Mutating a nanobody against PilT

The target was the twitching motility protein PilT from Pseudomonadota: MITATFRFYEELNDFLARPQRRRAFSCACPPGATAKHMIEALGVPHTEVELILVNGESVSFNRPLANGDRVAVYPKFEALDIQPLLRVRERPLRVMRFIADAHLGGLAPLLRLAGFDTLYDNHYPDADIEALAVAQQRIVLTRDRELLKRRSITHGCYIRALRPREQLREVFERLDLAGSAQPFRLCLMCNAPLRRIAKEEVGTRAPDGVLQRHNLFVTCDVCQRVFWEGSHWRRMRALMDSMAAAPDQSG

The starting nanobody, numbered sequentially like the target rather than by an antibody scheme, was: EVQLQASGGGLVQAGGSLRLSCAASGRTIDDYDMAWFRQAPGKEREFVTAIDPDGSTTSYTDSVKGRFTISRDNAKNTVYLEMNSLKPEDTAVYYCATGISLDDTVDEDEDYYLYWGQGTQVTVSS

Folding the sequences together gives this model.
Amino acid sequence: MITATFRFYEELNDFLARPQRRRAFSCACPPGATAKHMIEALGVPHTEVELILVNGESVSFNRPLANGDRVAVYPKFEALDIQPLLRVRERPLRVMRFIADAHLGGLAPLLRLAGFDTLYDNHYPDADIEALAVAQQRIVLTRDRELLKRRSITHGCYIRALRPREQLREVFERLDLAGSAQPFRLCLMCNAPLRRIAKEEVGTRAPDGVLQRHNLFVTCDVCQRVFWEGSHWRRMRALMDSMAAAPDQSG
Amino acid sequence: EVQLQASGGGLVQAGGSLRLSCAASGRTIDDYDMAWFRQAPGKEREFVTAIDPDGSTTSYTDSVKGRFTISRDNAKNTVYLEMNSLKPEDTAVYYCATGISLDDTVDEDEDYYLYWGQGTQVTVSS
């Protein structure tokens, strides 16, 4: 057995036992234990971790721990560019695709509105969520910590907020999504790409008054509905704009 | 996907009452705004009333205020429209519709609503 000292920062402390929160503490480690092994043994899902320092050096999850090591574990930092220091995953995700568990039915349409491919079905069992996340390289969104600890899940986000709009803000902040958002690209209900459709091809799928007042139309090839820039478009735009605005630093 | 089935229409004399129901299946409507629209012969579909997910916000078109009341029972996955003091001008096919709730308000624009029922005929005789 070797002894290492651990310190977890910010929201990672929510996963720890109370005596271990917001302080350094010593932990006995089996010979050959890696940073990942000990972090998960202490209750922190690896998908919540963005940076590991061992004795001040950025390391990967697979770093073997030695006696006397000091391990600092960090979540995502909004205020710092840590990209050159990231070693915890072999590759960062380039495409933000999601799968949401049954408790997140209001969040999934909002992520789709923002342009993020999001799987959701309130009938998916956890095993199906895991299989789809692995097969399609999706970030798992859930309120169930045990789902995130499954070995095959490489990316996930534990959701604390209860209301869909607050859940959306939480995900945007945690994963820095504002710069990647492409609103009005996906059908909110079908998760299918929307495509431009000529006004002349709309036909009876929109009322005559709408055809007289509007020139931009999109359609979903799954449900065949046509959408246009009505009052809901403006409300959706306002919601997306509120997600892109920088938080007030004073407060 | 959500499937909506409206029922309760029929023929009624002016001054009478009807209660329409819209039963949802396929998904729960707990996170959705619900609305009633109507379309009289030869006219565009028009907004009648809408209600937010918990029932705290409602909206009514001016011509039905005080006469129509929207309600919902999320446990039964159903929305209702109580129509009183009916007038011949209320004659129309009544459609229920659902849309994803974006904020604490409801929307009167039909393009907000993604799923629509087939409708139920209400005929008010003079």

All structures and binding outcomes here are computed predictions, with no experimental measurements behind them.

The first mutant combined Tyr32Trp in CDR1 with Leu114Tyr in CDR3, and computed against the starting design, it was strongly positive for binding. Tyr32 had rested on the target's Met189, and tryptophan reached Leu188 too. Leu114 had contacted target Phe227 and made a backbone hydrogen bond to Arg225. Tyrosine gave up that bond but packed against Phe227, Trp228 and His232 and hydrogen-bonded to the Trp228 backbone. Larger rings plausibly suited these largely nonpolar patches, though neither mutation was tested alone. The binder's Asp109 also gained a salt bridge to target Arg213. This mutant became the reference.

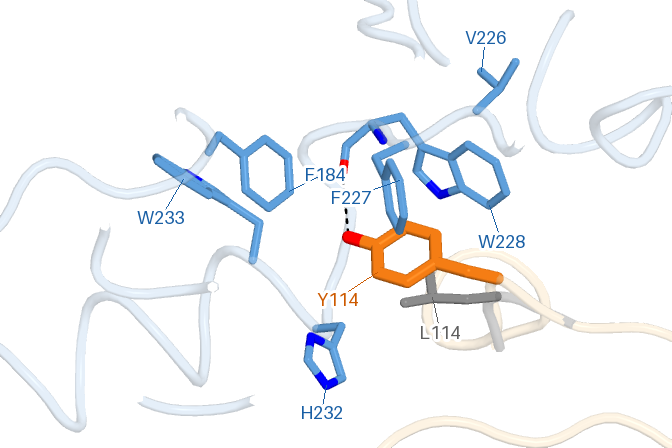
Leu114Tyr near target Phe227, Trp228 and His232, with the old binder laid onto the new pose (old side chain gray, new orange, target residues blue). Here and below, any dashes link polar atoms that lie close in one sampled model; the description keeps to bonds found in a majority of the models.

The Ser101Val and Tyr112Trp mutant, both in CDR3, showed greatly reduced predicted binding. Position 101 only grazed the target's Leu110 either way. Tyr112 had lain against Ser231, His232 and Arg235 on a target helix, and tryptophan lost Ser231, perhaps because its bigger ring fitted poorly. The binder's Asp104 also lost its salt bridge to target Arg165. The reference stayed.

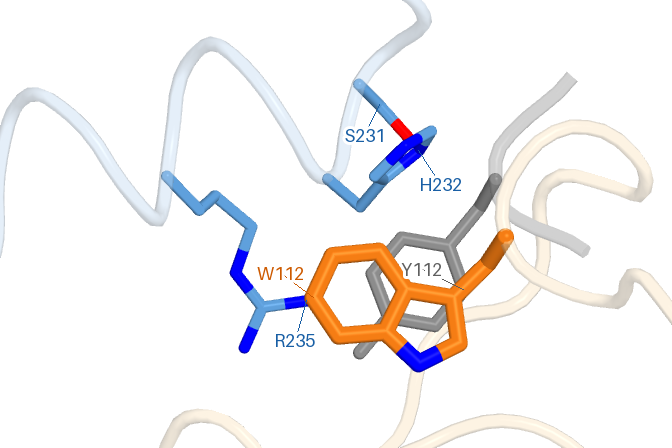
Tyr112Trp beside target Ser231, His232 and Arg235.

With Tyr112Asn and Tyr113Phe in CDR3, the binder was predicted to bind much less strongly. Asparagine hydrogen-bonded to the target's Ser231 and His232 but no longer packed against Arg235, while position 113 lost its faint contact with target Trp228. The new hydrogen bonds may have been poor compensation for an aromatic surface. Neither mutation was kept.

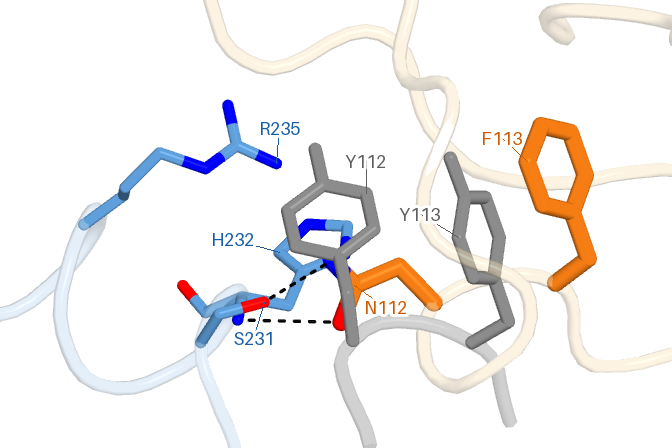
Tyr112Asn and Tyr113Phe, shown with target Ser231, His232 and Arg235.

Given Asp104Lys and Asp111Tyr in CDR3, the next mutant was expected to fall far short of the reference. Asp104 had formed salt bridges with the target's Arg163 and Arg165, whereas lysine put a positive charge near Arg163. Asp111 had paired with target Arg213 and hydrogen-bonded to His214, Ser231 and Trp228. Tyrosine merely packed on Pro207 and Trp228, and the pose shifted. Charge repulsion and the lost polar network probably both contributed, and the pair was dropped.

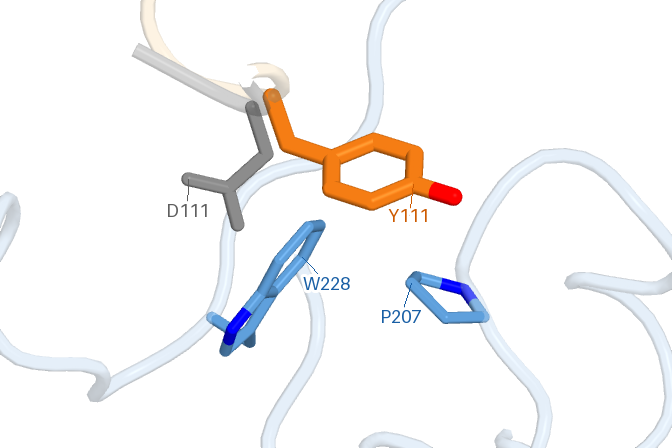
Asp111Tyr near target Pro207 and Trp228, with the old binder laid onto the new pose.

Val106Ile with Tyr114Leu, again in CDR3, made a much worse binder in the model. Val106 had made a backbone hydrogen bond to the target's Arg235, which isoleucine only brushed. Leucine at 114 retained target His232 but lost Phe227 and Trp228. This partial reversion supported a role for Tyr114, although Val106Ile could share the blame. The reference was unchanged.

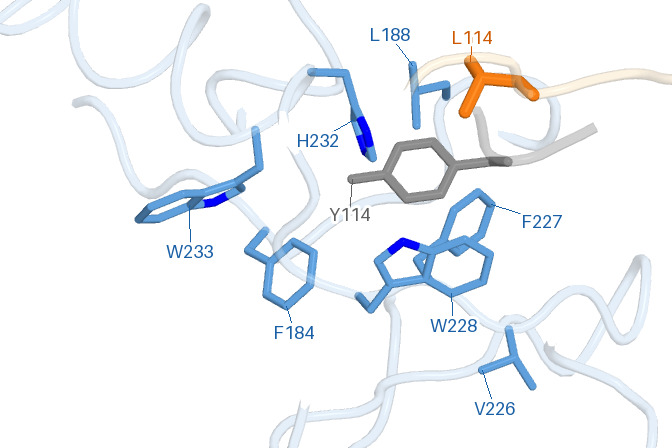
Tyr114Leu among target Phe227, Trp228 and His232.

The binder with Thr105Ser and Tyr112Phe in CDR3 was a weaker predicted hit than the reference. Serine preserved threonine's hydrogen bond to the target's Arg235, and phenylalanine covered Ser231, His232 and Arg235 as tyrosine had. Although the binder's Arg27 lost a hydrogen bond to the target's Gly105 backbone, the contacts offered no clear explanation. Both mutations were discarded.

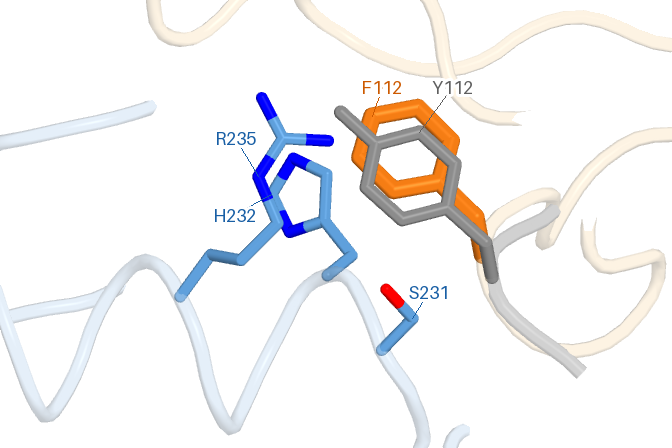
Tyr112Phe beside target Ser231, His232 and Arg235.

Computed against the reference, Glu110Asn with Asp111His in CDR3 was strongly negative for binding. Glu110 had hydrogen-bonded to the backbone of the target's Gly209, but asparagine found no stable partner. Histidine at 111 behaved like tyrosine there, trading the polar network around target Arg213 for packing on Pro207 and Trp228 as the pose moved. That repetition suggested that the small carboxylate helped position the binder. The reference stood.

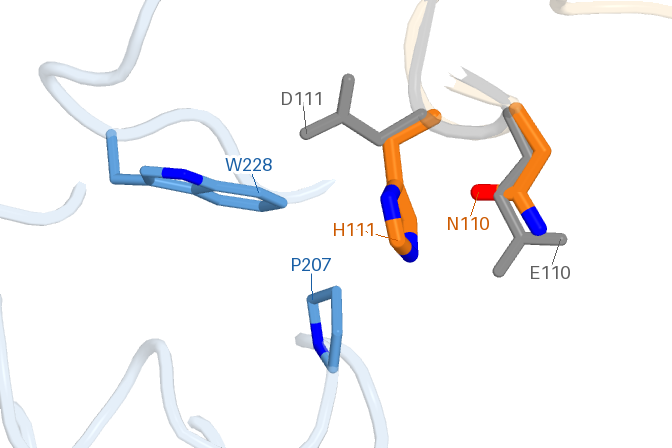
Asp111His and Glu110Asn, shown with target Pro207 and Trp228 and the old binder laid onto the new pose.

The Ser101Val and Asp104Val mutant in CDR3 showed reduced predicted binding. Val101 made only glancing contacts, now with the target's Pro164 and His232 as well as Leu110. Val104 leaned on target Arg163 in place of aspartate's salt bridges, and a nonpolar side chain was probably a poor partner for arginines. New salt bridges from the binder's Asp103 and Asp111 did not rescue the mutant, so it was set aside.

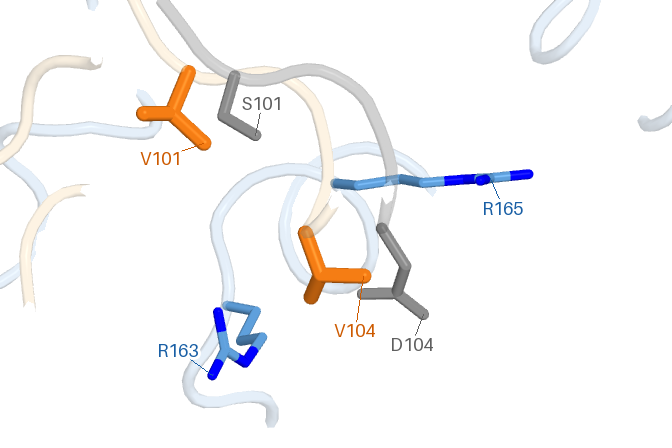
Asp104Val and Ser101Val, shown with target Arg163 and Arg165.

With Asp104Asn alone, the binder was predicted to bind about as strongly as the reference. The salt bridges from this CDR3 position to the target's Arg163 and Arg165 gave way to a hydrogen bond with Arg165. A neutral polar partner apparently sufficed here. The binder's Arg27 again lost its bond to target Gly105, suggesting that contact was dispensable. With no gain, Asp104 stayed.

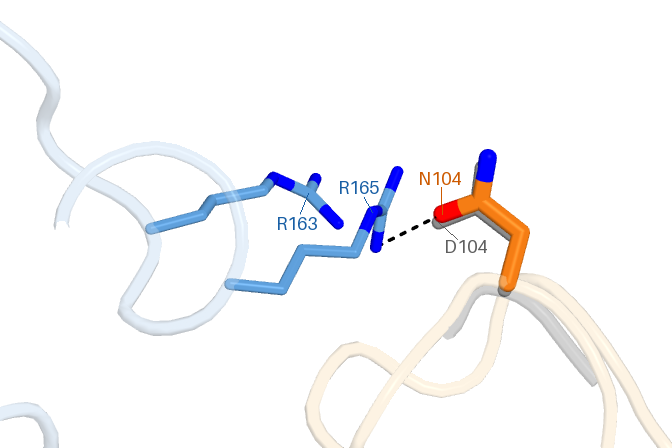
Asp104Asn near target Arg163 and Arg165.

Given Val106Glu and Tyr112His in CDR3, the mutant was expected to fall short of the reference. Glutamate lost valine's backbone hydrogen bond to the target's Arg235 and made no lasting contact, so adding an acid to a loop near arginines did not guarantee a salt bridge. Histidine only skimmed target Ser231, His232 and Arg235, perhaps being too small to cover them. Neither was carried forward.

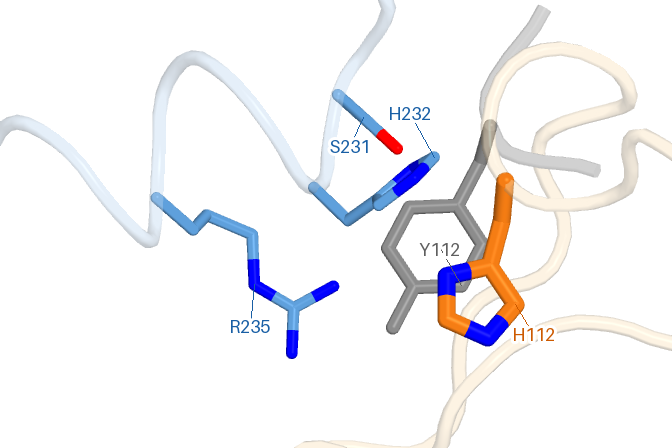
Tyr112His beside target Ser231, His232 and Arg235.

Ile100Asp with Asp111Ser in CDR3 gave a far worse predicted binder. No reliable pose emerged, so the new contacts could not be read. Ile100 had packed on the target's Pro109 and Leu110, where a charge would likely be unwelcome, and serine could not reproduce Asp111's salt bridge to target Arg213. Either loss might have been responsible, and the reference remained.

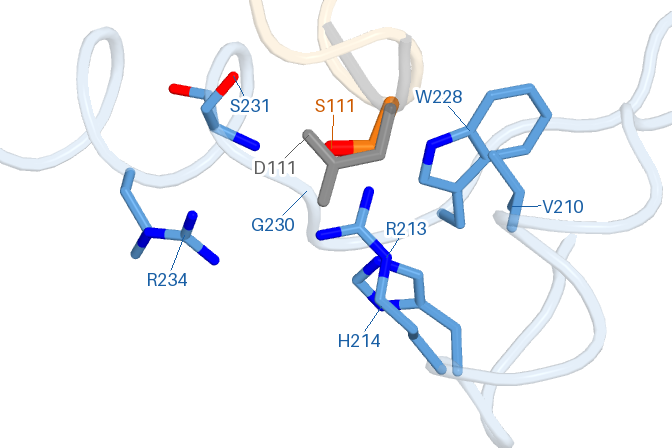
Asp111Ser, with the mutant laid onto the earlier pose near target Arg213, His214, Trp228 and Ser231.

The binder with Arg27Thr in CDR1 was a stronger predicted hit than the reference. Arginine had hydrogen-bonded to the target's Gly105 backbone and packed on Met189, while threonine just grazed Met189. The contacts therefore did not explain the gain. Removing a long, positive side chain may have helped against an arginine-rich target. This single mutation was carried into the new reference.

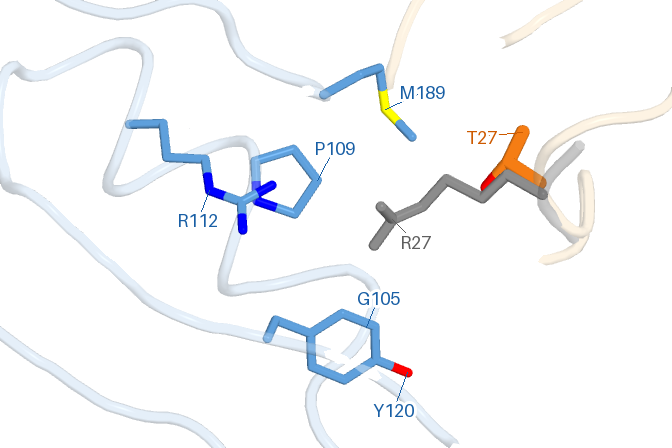
Arg27Thr near target Gly105, Arg112 and Met189.

Computed against that reference, Asp107Ser with Tyr114Phe in CDR3 was negative for binding. Asp107 had a salt bridge to the target's Arg235 and a hydrogen bond to Ser231, and serine made only passing contact with either. Phenylalanine kept the packing on target Phe227, Trp228 and His232 but, lacking a hydroxyl, lost the bond to the Trp228 backbone. Both polar losses plausibly mattered, and the pair was rejected.

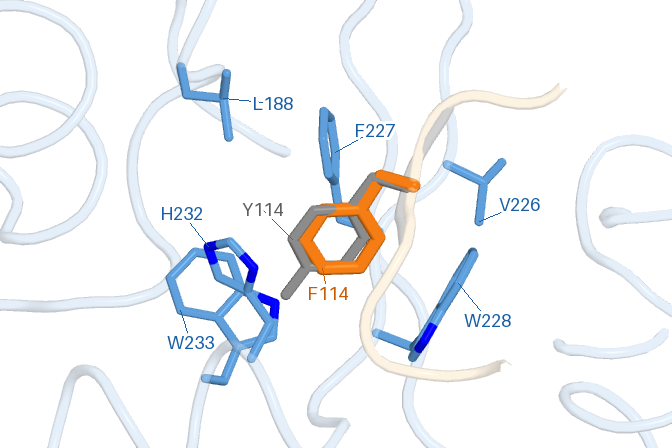
Tyr114Phe among target Phe227, Trp228 and His232.

The Gly99Ala and Thr105Gly mutant in CDR3 showed improved predicted binding. Gly99 had no consistent contact, and alanine lightly touched the target's His232. Glycine at 105 maintained a hydrogen bond to target Arg235 through its backbone. Elsewhere, the binder's Asp54 in CDR2 gained a salt bridge to target Arg163 and Leu102 a backbone bond to Arg165, while Asp103 lost its bridge to Arg235. Moving the flexible glycine may have let the loop settle better. Both mutations entered the reference.

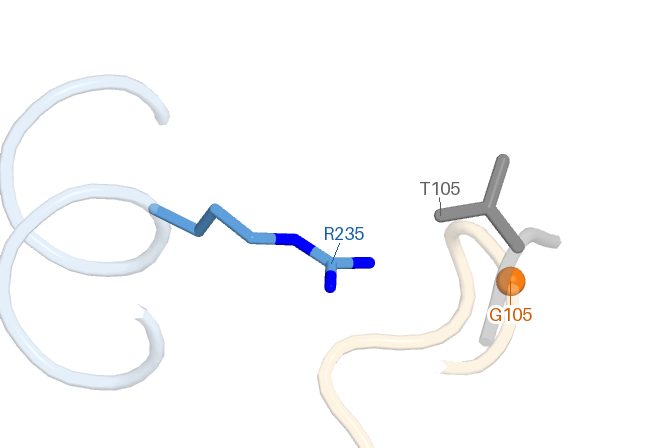
Thr105Gly next to target Arg235.

With Ile100Pro and Tyr114Pro in CDR3, the binder was predicted to bind less strongly. Pro100 kept the target's Pro109 and the backbone bond to His232, exchanging Leu110 for Leu188. Pro114 retained only target Phe227. The binder's Asp104 and Gly105 also lost backbone bonds to target Arg235, so the prolines may have reshaped the loop besides shrinking the aromatic contact. They were not kept.

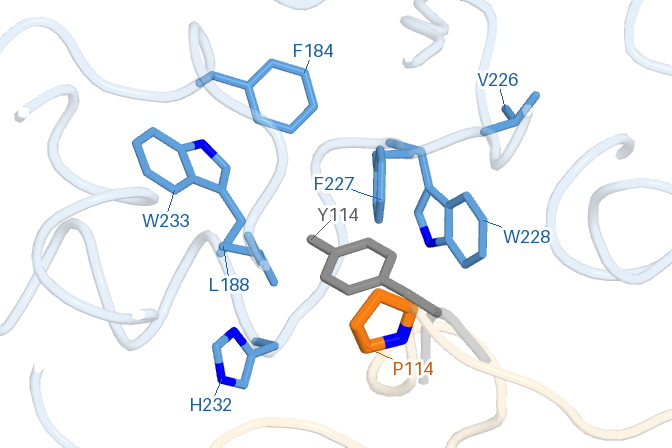
Tyr114Pro among target Phe227, Trp228 and His232.

The best design overall carried Arg27Thr, Tyr32Trp, Gly99Ala, Thr105Gly and Leu114Tyr, and was predicted to bind far better than the start, with a confidently modelled interface: EVQLQASGGGLVQAGGSLRLSCAASGTTIDDWDMAWFRQAPGKEREFVTAIDPDGSTTSYTDSVKGRFTISRDNAKNTVYLEMNSLKPEDTAVYYCATAISLDDGVDEDEDYYYYWGQGTQVTVSS

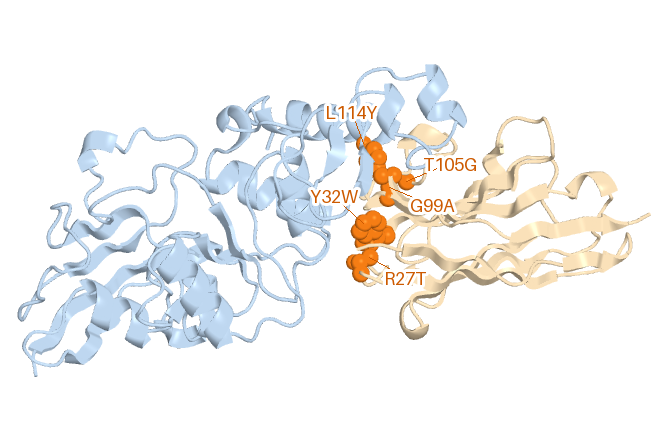
The final complex, with the target pale blue, the binder pale orange and side chains differing from the start as orange spheres.

For this target, the predictions favored an acidic CDR3 supported by aromatic and nonpolar packing, though paired mutations left most individual contributions uncertain. The preferred binder had Asp111 facing the target's Arg213 and His214, Asp107 facing Arg235, and aspartate or asparagine at 104 near Arg165. Tyr114 supplied a ring for target Phe227, Trp228 and His232 plus a hydrogen bond, while Tyr112 covered the helix at Ser231, His232 and Arg235. Ile100 matched target Pro109 and Leu110, and Trp32 matched Leu188 and Met189. Small residues were favored at binder positions 27, 99 and 105.

The predictions argued against lysine or valine at binder position 104, a charge at 100, and prolines at 100 and 114. Every mutant that replaced Asp111, Tyr112 or Tyr114 was also predicted to bind worse, even with phenylalanine standing in for tyrosine.